Side-chain variants of a minibinder against a DtxR-family repressor

The target is an iron (metal) dependent repressor of the DtxR family, from Bacillota.

Target sequence: MTRSEQMKSIYRTFEDYLEAILIIKERQGYVRSTDVASQLGVSQPSVSYSVKRLMKRGFLTRDQNNMLILTDEGSEIARRTYDRHKQLEKIFISIGVDPETAREDACNVEHDLSEKTFQLLCRHFS

Starting binder sequence: PPQDHLSPFARAIDRLHRLIARGEASSDPRDQRAGREARRLLAIYSRLADEAEEDFDRPLRGEQ

Co-folded model of the target and the binder:
């Protein structure tokens, strides 16, 4: 894996964590680290590792009950990531993919698409 | 999103943490050695993450 590919993977990791936190918050109104571990299928130490880094960057904080809270900056990233996944999902549905498969494929494929290809797909199917 | 479709970095971090935990819990020298190696690799991955965070000047998309 090249340095560029490694950097992209790191950026996408943080974006995926922020998106997961947004999804959990909208679903249940609060976010525990255990909820993030369950949502992403990773161990608690892995969540602690990424959460700590995201907090250092100012994308996350904790409330008085130790729940994870997106900052304004973190929320902006989370919503953009969520919107990109939803745009791909819509494209897949428009070509006849069932909603469950479209959601899964959008999340899987997004990691492998160049920004150029993604933007062209969105423009073509808009 | 599907939980088993993590980025390569996220999968690597998770695998390393699982190896560390196994090495700490096992009396098998092979497991202990793998856990120590996983800890060294985690330091390398952490350095890469530090570099990415320093270069993180776009709204978290690496534009190519």
């Amino acid at each position: 894996m090249t340095r560029s590919e490694q950097m992209k993977s790191i950026y996408r990791t943080f974006e995926d964590y922020l998106e997961a936190i947004l999804i959990i918050k909208e679903r249940q109104g609060y976010v525990r680290s255990t909820d993030v571990a369950s949502q992403l299928g990773v161990s608690q130490p892995s969540v602690s590792y990424s959460v700590k880094r995201l907090m250092k960057r100012g994308f996350l904080t904790r409330d008085q009950n130790n729940m994870l809270i997106l900052t304004d900056e973190g929320s902006e990233i989370a919503r953009r990531t969520y919107d990109r996944h939803k745009q791909l999902e819509k494209i897949f549905i428009s070509i006849g993919v069932d909603p469950e498969t479209a959601r899964e494929d959008a999340c899987n494929v997004e990691h492998d698409l160049s920004e150029k290809t993604f933007q062209l797909l969105c423009r073509h199917f808009s | 999103p599907p939980q088993d479709h993590l980025s390569p970095f996220a999968r690597a971090i998770d695998r390393l943490h699982r190896l560390i935990a196994r090495g700490e819990a096992s009396s098998d020298p092979r497991d202990q050695r793998a856990g120590r190696e996983a800890r060294r690799l985690l330091a390398i991955y952490s350095r890469l993450a530090d570099e990415a965070e320093e270069d993180f000047d776009r709204p978290l998309r690496g534009e190519q």

All structures and binding outcomes described here are computed predictions, not measurements.

Step 1. The predicted consequence of Glu51Gly is greatly weakened binding. Glu51, in the binder's second helix, forms a salt bridge with target Arg3 and rests against target Met7; with glycine, the binder has no reliable placement. Losing the side chain removes the basis for both contacts, and the flexibility of glycine may also loosen the helix. The starting design remains the running best.

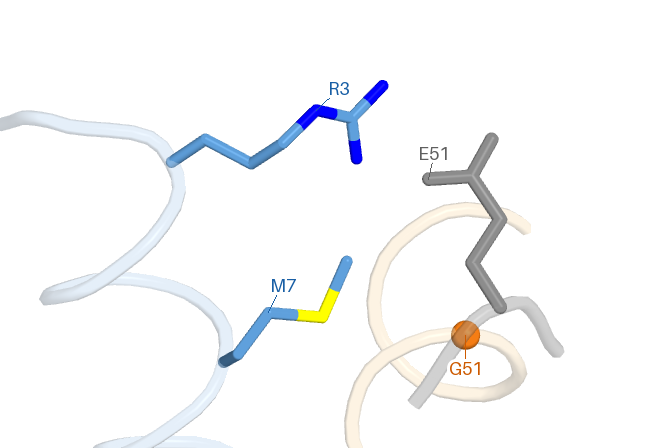
Glu51Gly is overlaid on the earlier pose near target Arg3 and Met7, with the old side chain gray, the new residue orange and target residues blue. In every panel, a dashed line is a polar contact in that particular model; the discussion ignores those that don't recur across predictions.

Step 2. The modelled effect of Phe56Tyr is to reduce target engagement relative to the running best. Phe56, in the binder's second helix, lies against target Tyr11 and Phe59, whereas tyrosine keeps only Tyr11. Elsewhere, the binder gains contacts with target Cys107 and Arg3, but its Leu6, Pro8 and Ile13 lose packing. The added hydroxyl plausibly fits this aromatic patch poorly and shifts the binder. Phe56 stays.

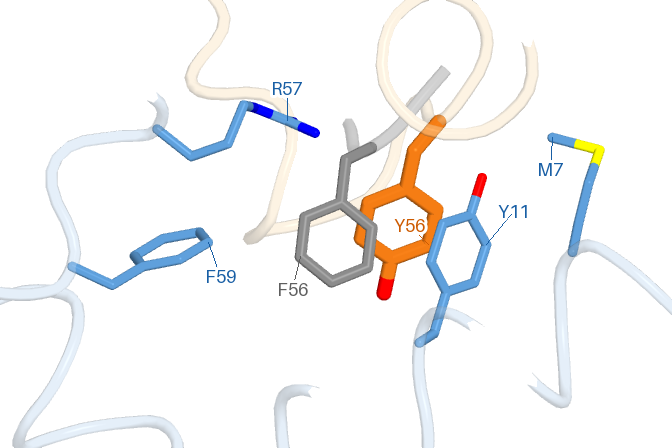
Phe56Tyr is shown with target Met7, Tyr11, Arg57 and Phe59.

Step 3. With Arg58Asn, predicted binding deteriorates sharply versus the running best. Arg58, in the binder's second helix, only grazes target Tyr11, yet the variant yields no convincing complex. The contacts do not explain this, although asparagine's lower helix propensity may contribute. Arg58 is retained.

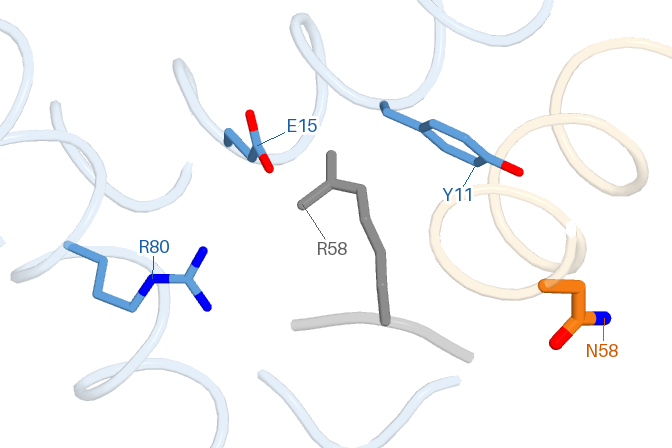
Arg58Asn is overlaid on the earlier pose near target Tyr11, Glu15 and Arg80.

Step 4. The binder is changed by Leu6Glu, and severe impairment of predicted binding follows. From the loop before the binder's first helix, Leu6 covers target Leu40 and Val42. The variant's position is uncertain, but a carboxylate would probably pay to shed water against these nonpolar side chains and gain little in return. Leucine is kept.

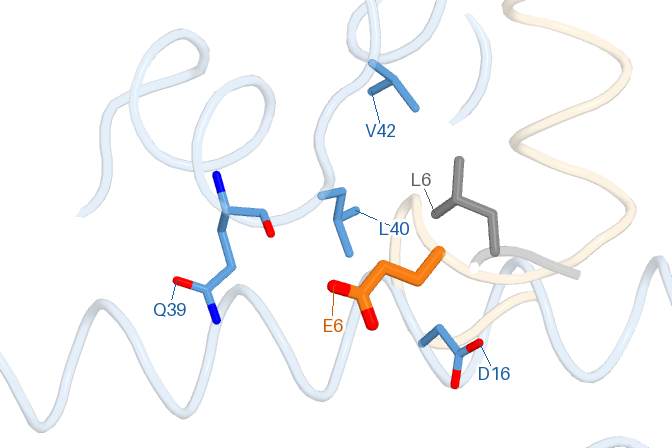
Leu6Glu is overlaid on the earlier pose near target Asp16, Gln39, Leu40 and Val42.

Step 5. The consequence of Leu60Tyr is much weaker computed binding. Leu60 sits late in the binder's second helix, against target Glu15, and the tyrosine variant finds no well-defined binding mode. A longer, rigid ring may not fit where leucine does. The mutation is dropped.

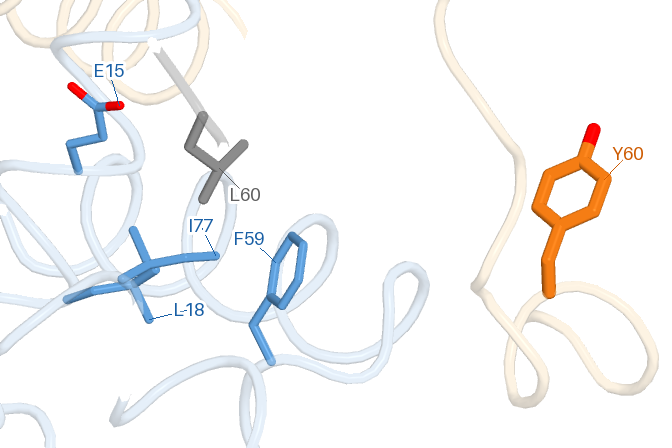
Leu60Tyr is overlaid on the earlier pose near target Glu15, Leu18, Phe59 and Ile77.

Step 6. The effect of Asp14Asn on predicted engagement is a large reduction relative to the running best. Asp14, in the binder's first helix, hydrogen-bonds to the backbone of target Ser43 and the side chains of Ser43 and Ser46, while touching target Val42. Asparagine is almost the same size, yet gives no dependable pose. This suggests that the site needs the carboxylate's charge and hydrogen-bond acceptors. Asp14 stays.

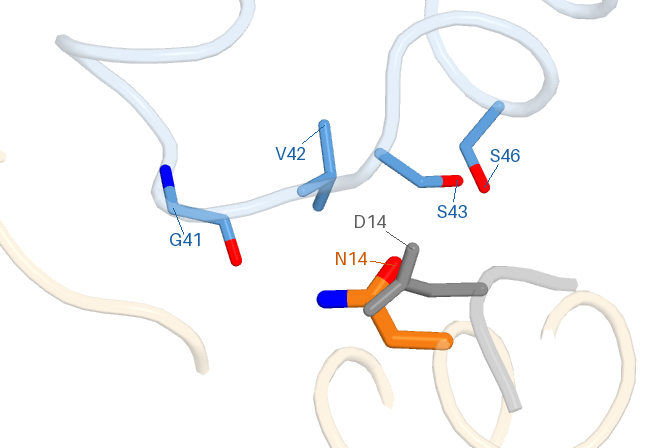
Asp14Asn is overlaid on the earlier pose near target Gly41, Val42, Ser43 and Ser46.

Step 7. With Gly62Asp, modelled binding falls far below that of the running best. Gly62, in the binder's C-terminal loop, has no persistent target contact, and the variant cannot be placed reliably, so contacts offer no explanation. The loop may need glycine's backbone freedom, or a new negative charge may be unwelcome near target Glu15, Asp16 and Glu19. Glycine is retained.

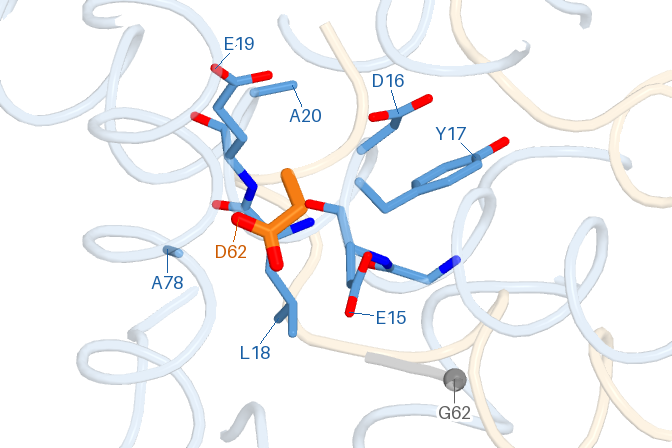
Gly62Asp is overlaid on the earlier pose with target residues including Glu15, Asp16 and Glu19.

Step 8. The binder is changed by Ala52Glu, and what follows is a major loss of predicted binding. Ala52, in the binder's second helix, nestles among target Met7, Ile10 and Tyr11. Glutamate leaves the complex poorly defined, probably because it brings bulk and charge into a close, largely nonpolar contact. Alanine is kept.

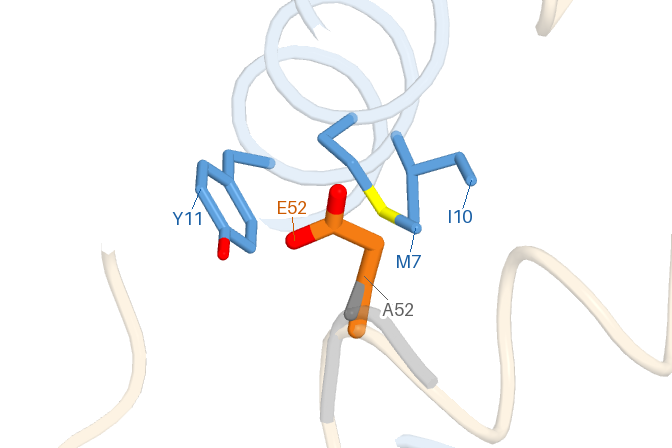
Ala52Glu is overlaid on the earlier pose near target Met7, Ile10 and Tyr11.

Step 9. The expected consequence of Phe9His is greatly weakened binding. Phe9, early in the binder's first helix, lies against target Ser9, Ile10, Thr13 and Tyr49. Histidine preserves the backbone hydrogen bond to Ser9 and most of the packing, but loses Tyr49. Binder Ala49, Ala52 and Phe56 also lose contacts, although binder Glu53 reaches target Ile10. The smaller, more polar ring appears to fill this site less well. Phe9 stays.

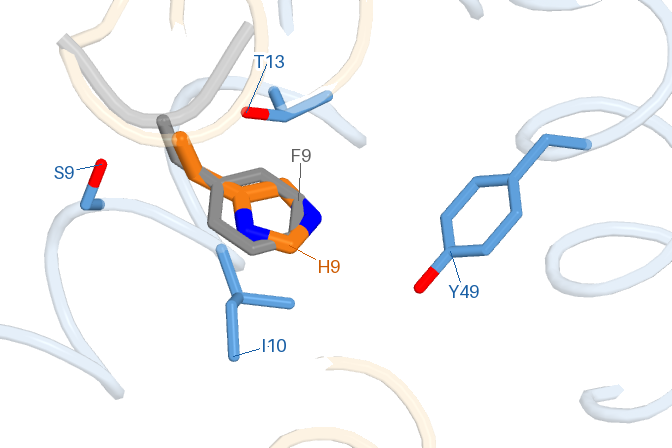
Phe9His is shown with target Ser9, Ile10, Thr13 and Tyr49.

Step 10. The modelled effect of Ser46Thr is to improve target engagement relative to the running best. Either residue, in the binder's second helix, hydrogen-bonds to target Tyr49. Threonine lacks serine's backbone hydrogen bond to target Arg53, and binder Ile13 no longer touches target Ser46. The contacts therefore do not account for the gain; perhaps the added methyl group steadies the hydroxyl's orientation. Thr46 is carried forward.

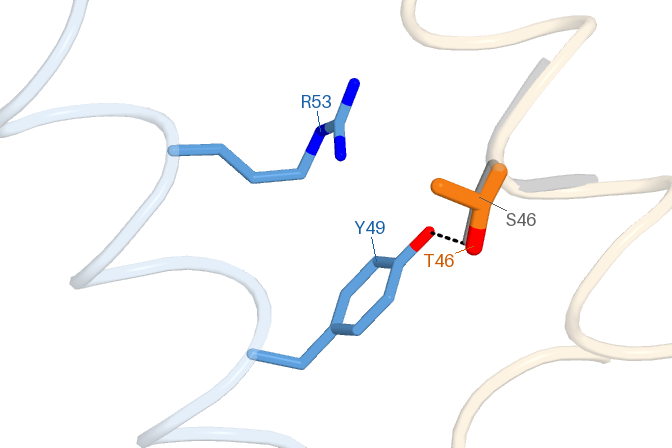
Binder mutation Ser46Thr is shown with target Tyr49 and Arg53.

Step 11. With Asp14Thr, predicted binding deteriorates steeply versus the running best. Binder Asp14 engages target Val42, Ser43 and Ser46 as before, while threonine gives no trustworthy arrangement. Neither a neutral amide nor a hydroxyl replaces aspartate, which supports the inference that polarity alone is insufficient here. The mutation is dropped.

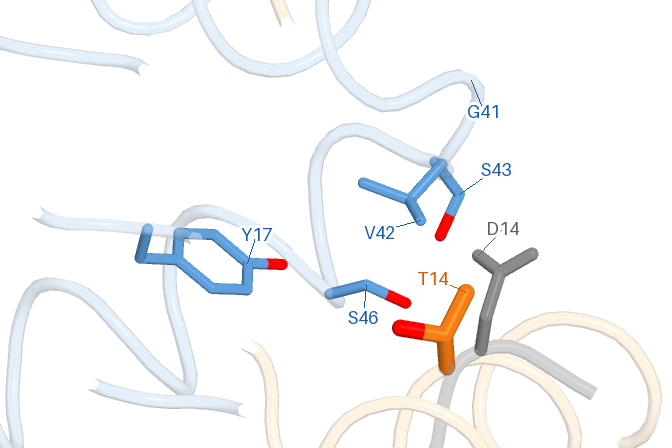
Asp14Thr is overlaid on the earlier pose with target residues including Val42, Ser43 and Ser46.

Step 12. The binder is changed by Ile13Glu, and computed binding is heavily impaired. Ile13, in the binder's first helix, leans on target Tyr49; the glutamate variant has no clear placement. A hydrocarbon side chain is likely a better neighbor for that ring than a partly buried charge. Isoleucine is retained.

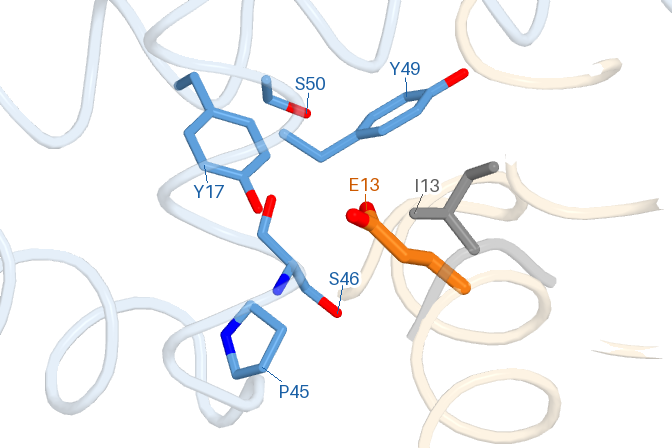
Ile13Glu is overlaid on the earlier pose with target residues including Pro45, Ser46 and Tyr49.

Step 13. The consequence of Ala52Arg is far weaker predicted binding. In the running best, binder Ala52 touches target Met7 and Ile10 and makes a backbone hydrogen bond to target Tyr11. Arginine, like glutamate, leaves the binding mode uncertain. Since both charges fare badly, the likely problem is size, or burial of a charge of either sign. Ala52 stays.

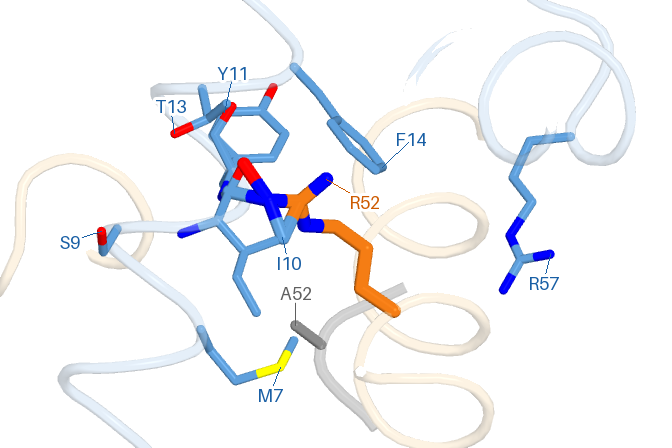
Ala52Arg is shown with target residues including Met7, Ile10, Tyr11 and Phe14.

Step 14. The effect of Pro59Tyr on predicted engagement is a large improvement over the running best. Pro59, in the binder's second helix, makes no lasting target contact. Tyrosine packs against target Tyr11 and Glu15 and hydrogen-bonds to Glu15. Binder Ala52 gains packing with target Tyr11, and binder Glu53 with target Ile10, while binder Phe56 loses target Arg57. The ring and hydroxyl seem well matched to neighboring aromatic and acidic residues, and removing proline may also relax the helix. Tyr59 joins Thr46 in the running best.

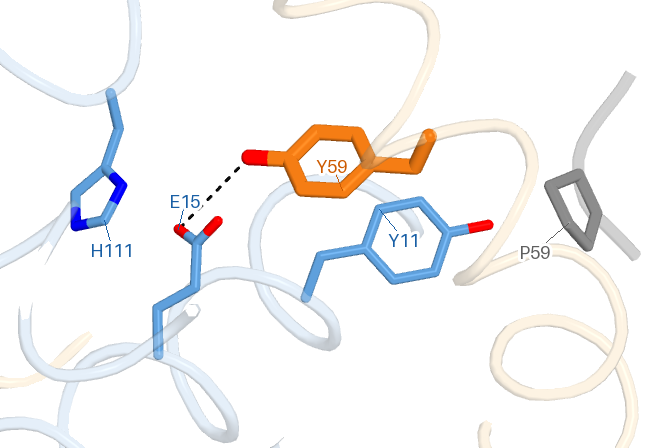
Pro59Tyr is shown with target Tyr11, Glu15 and His111, with the old binder overlaid on the new pose.

Step 15. With Glu54Met, modelled binding holds roughly steady versus the running best. Both side chains, in the binder's second helix, merely brush target Arg57. Exchanging a charged residue for a nonpolar one has little effect, presumably because this position lies at the rim of the interface. Glu54 is kept.

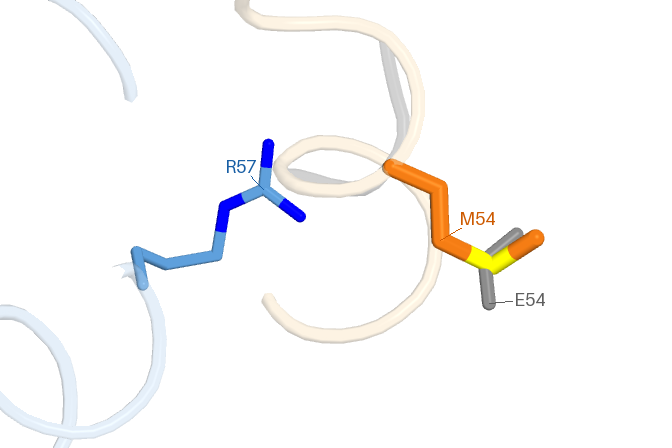
Glu54Met is shown with target Arg57.

Step 16. The binder is changed by Gln64Ile, and enhancement of predicted binding follows. Gln64, at the binder's C-terminus, has no regular partner on the target, whereas isoleucine settles against target Tyr11. The branched hydrocarbon probably extends the nonpolar cover around that ring. Ile64 is carried forward.

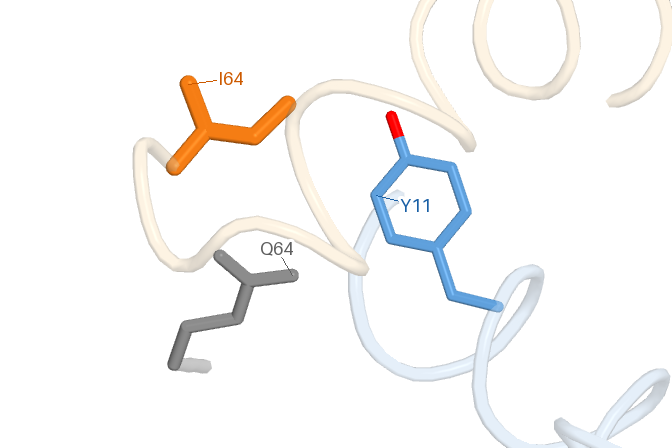
Gln64Ile is shown with target Tyr11, with the old binder overlaid on the new pose.

The best design of the series combines Ser46Thr, Pro59Tyr and Gln64Ile. It is predicted to bind far better than the starting design, and its interface is modelled with confidence.

Final binder sequence: PPQDHLSPFARAIDRLHRLIARGEASSDPRDQRAGREARRLLAIYTRLADEAEEDFDRYLRGEI

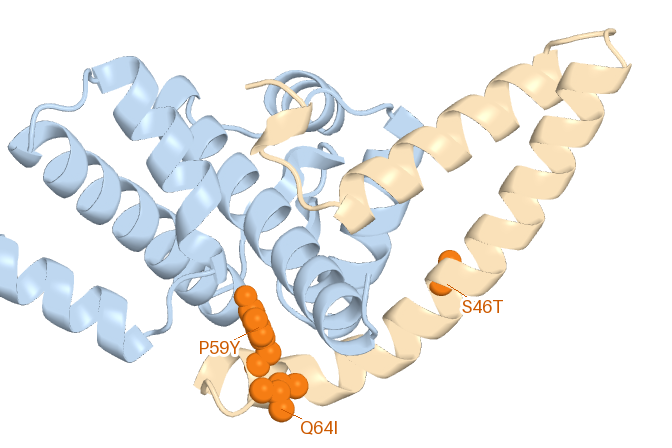
The final complex shows the target in pale blue and the binder in pale orange, with side chains that differ from the start as orange spheres.

The predictions favor a binder that covers the target's nonpolar surface around Ile10, Tyr11 and Phe14 with side chains of well-matched size. On the binder, this means a small alanine at 52, phenylalanine at 9 and 56, and isoleucine at 64. Tyrosine is favored at 59, where it can both pack against target Tyr11 and hydrogen-bond to target Glu15. Leucine is preferred to tyrosine at binder position 60, which meets target Ile77 in the final model.

Around target Val42 to Tyr49, the favored binder residues are aspartate at 14 for the serine hydrogen bonds, aliphatic side chains at 6 and 13, and threonine at 46 to offer target Tyr49 a hydroxyl. Binder Glu51 pairs with target Arg3. Binder Asp50 and Glu53 pair with target Arg53, although no mutation tests their contribution.

The models disfavor glutamate at binder positions 6 and 13, long charged residues at 52, more polar rings at 9 and 56, asparagine or threonine at 14, and glycine at 51. They also caution against assuming that a residue with little target contact is free to vary: binder position 54 tolerates methionine, but Arg58Asn and Gly62Asp each greatly weaken predicted binding.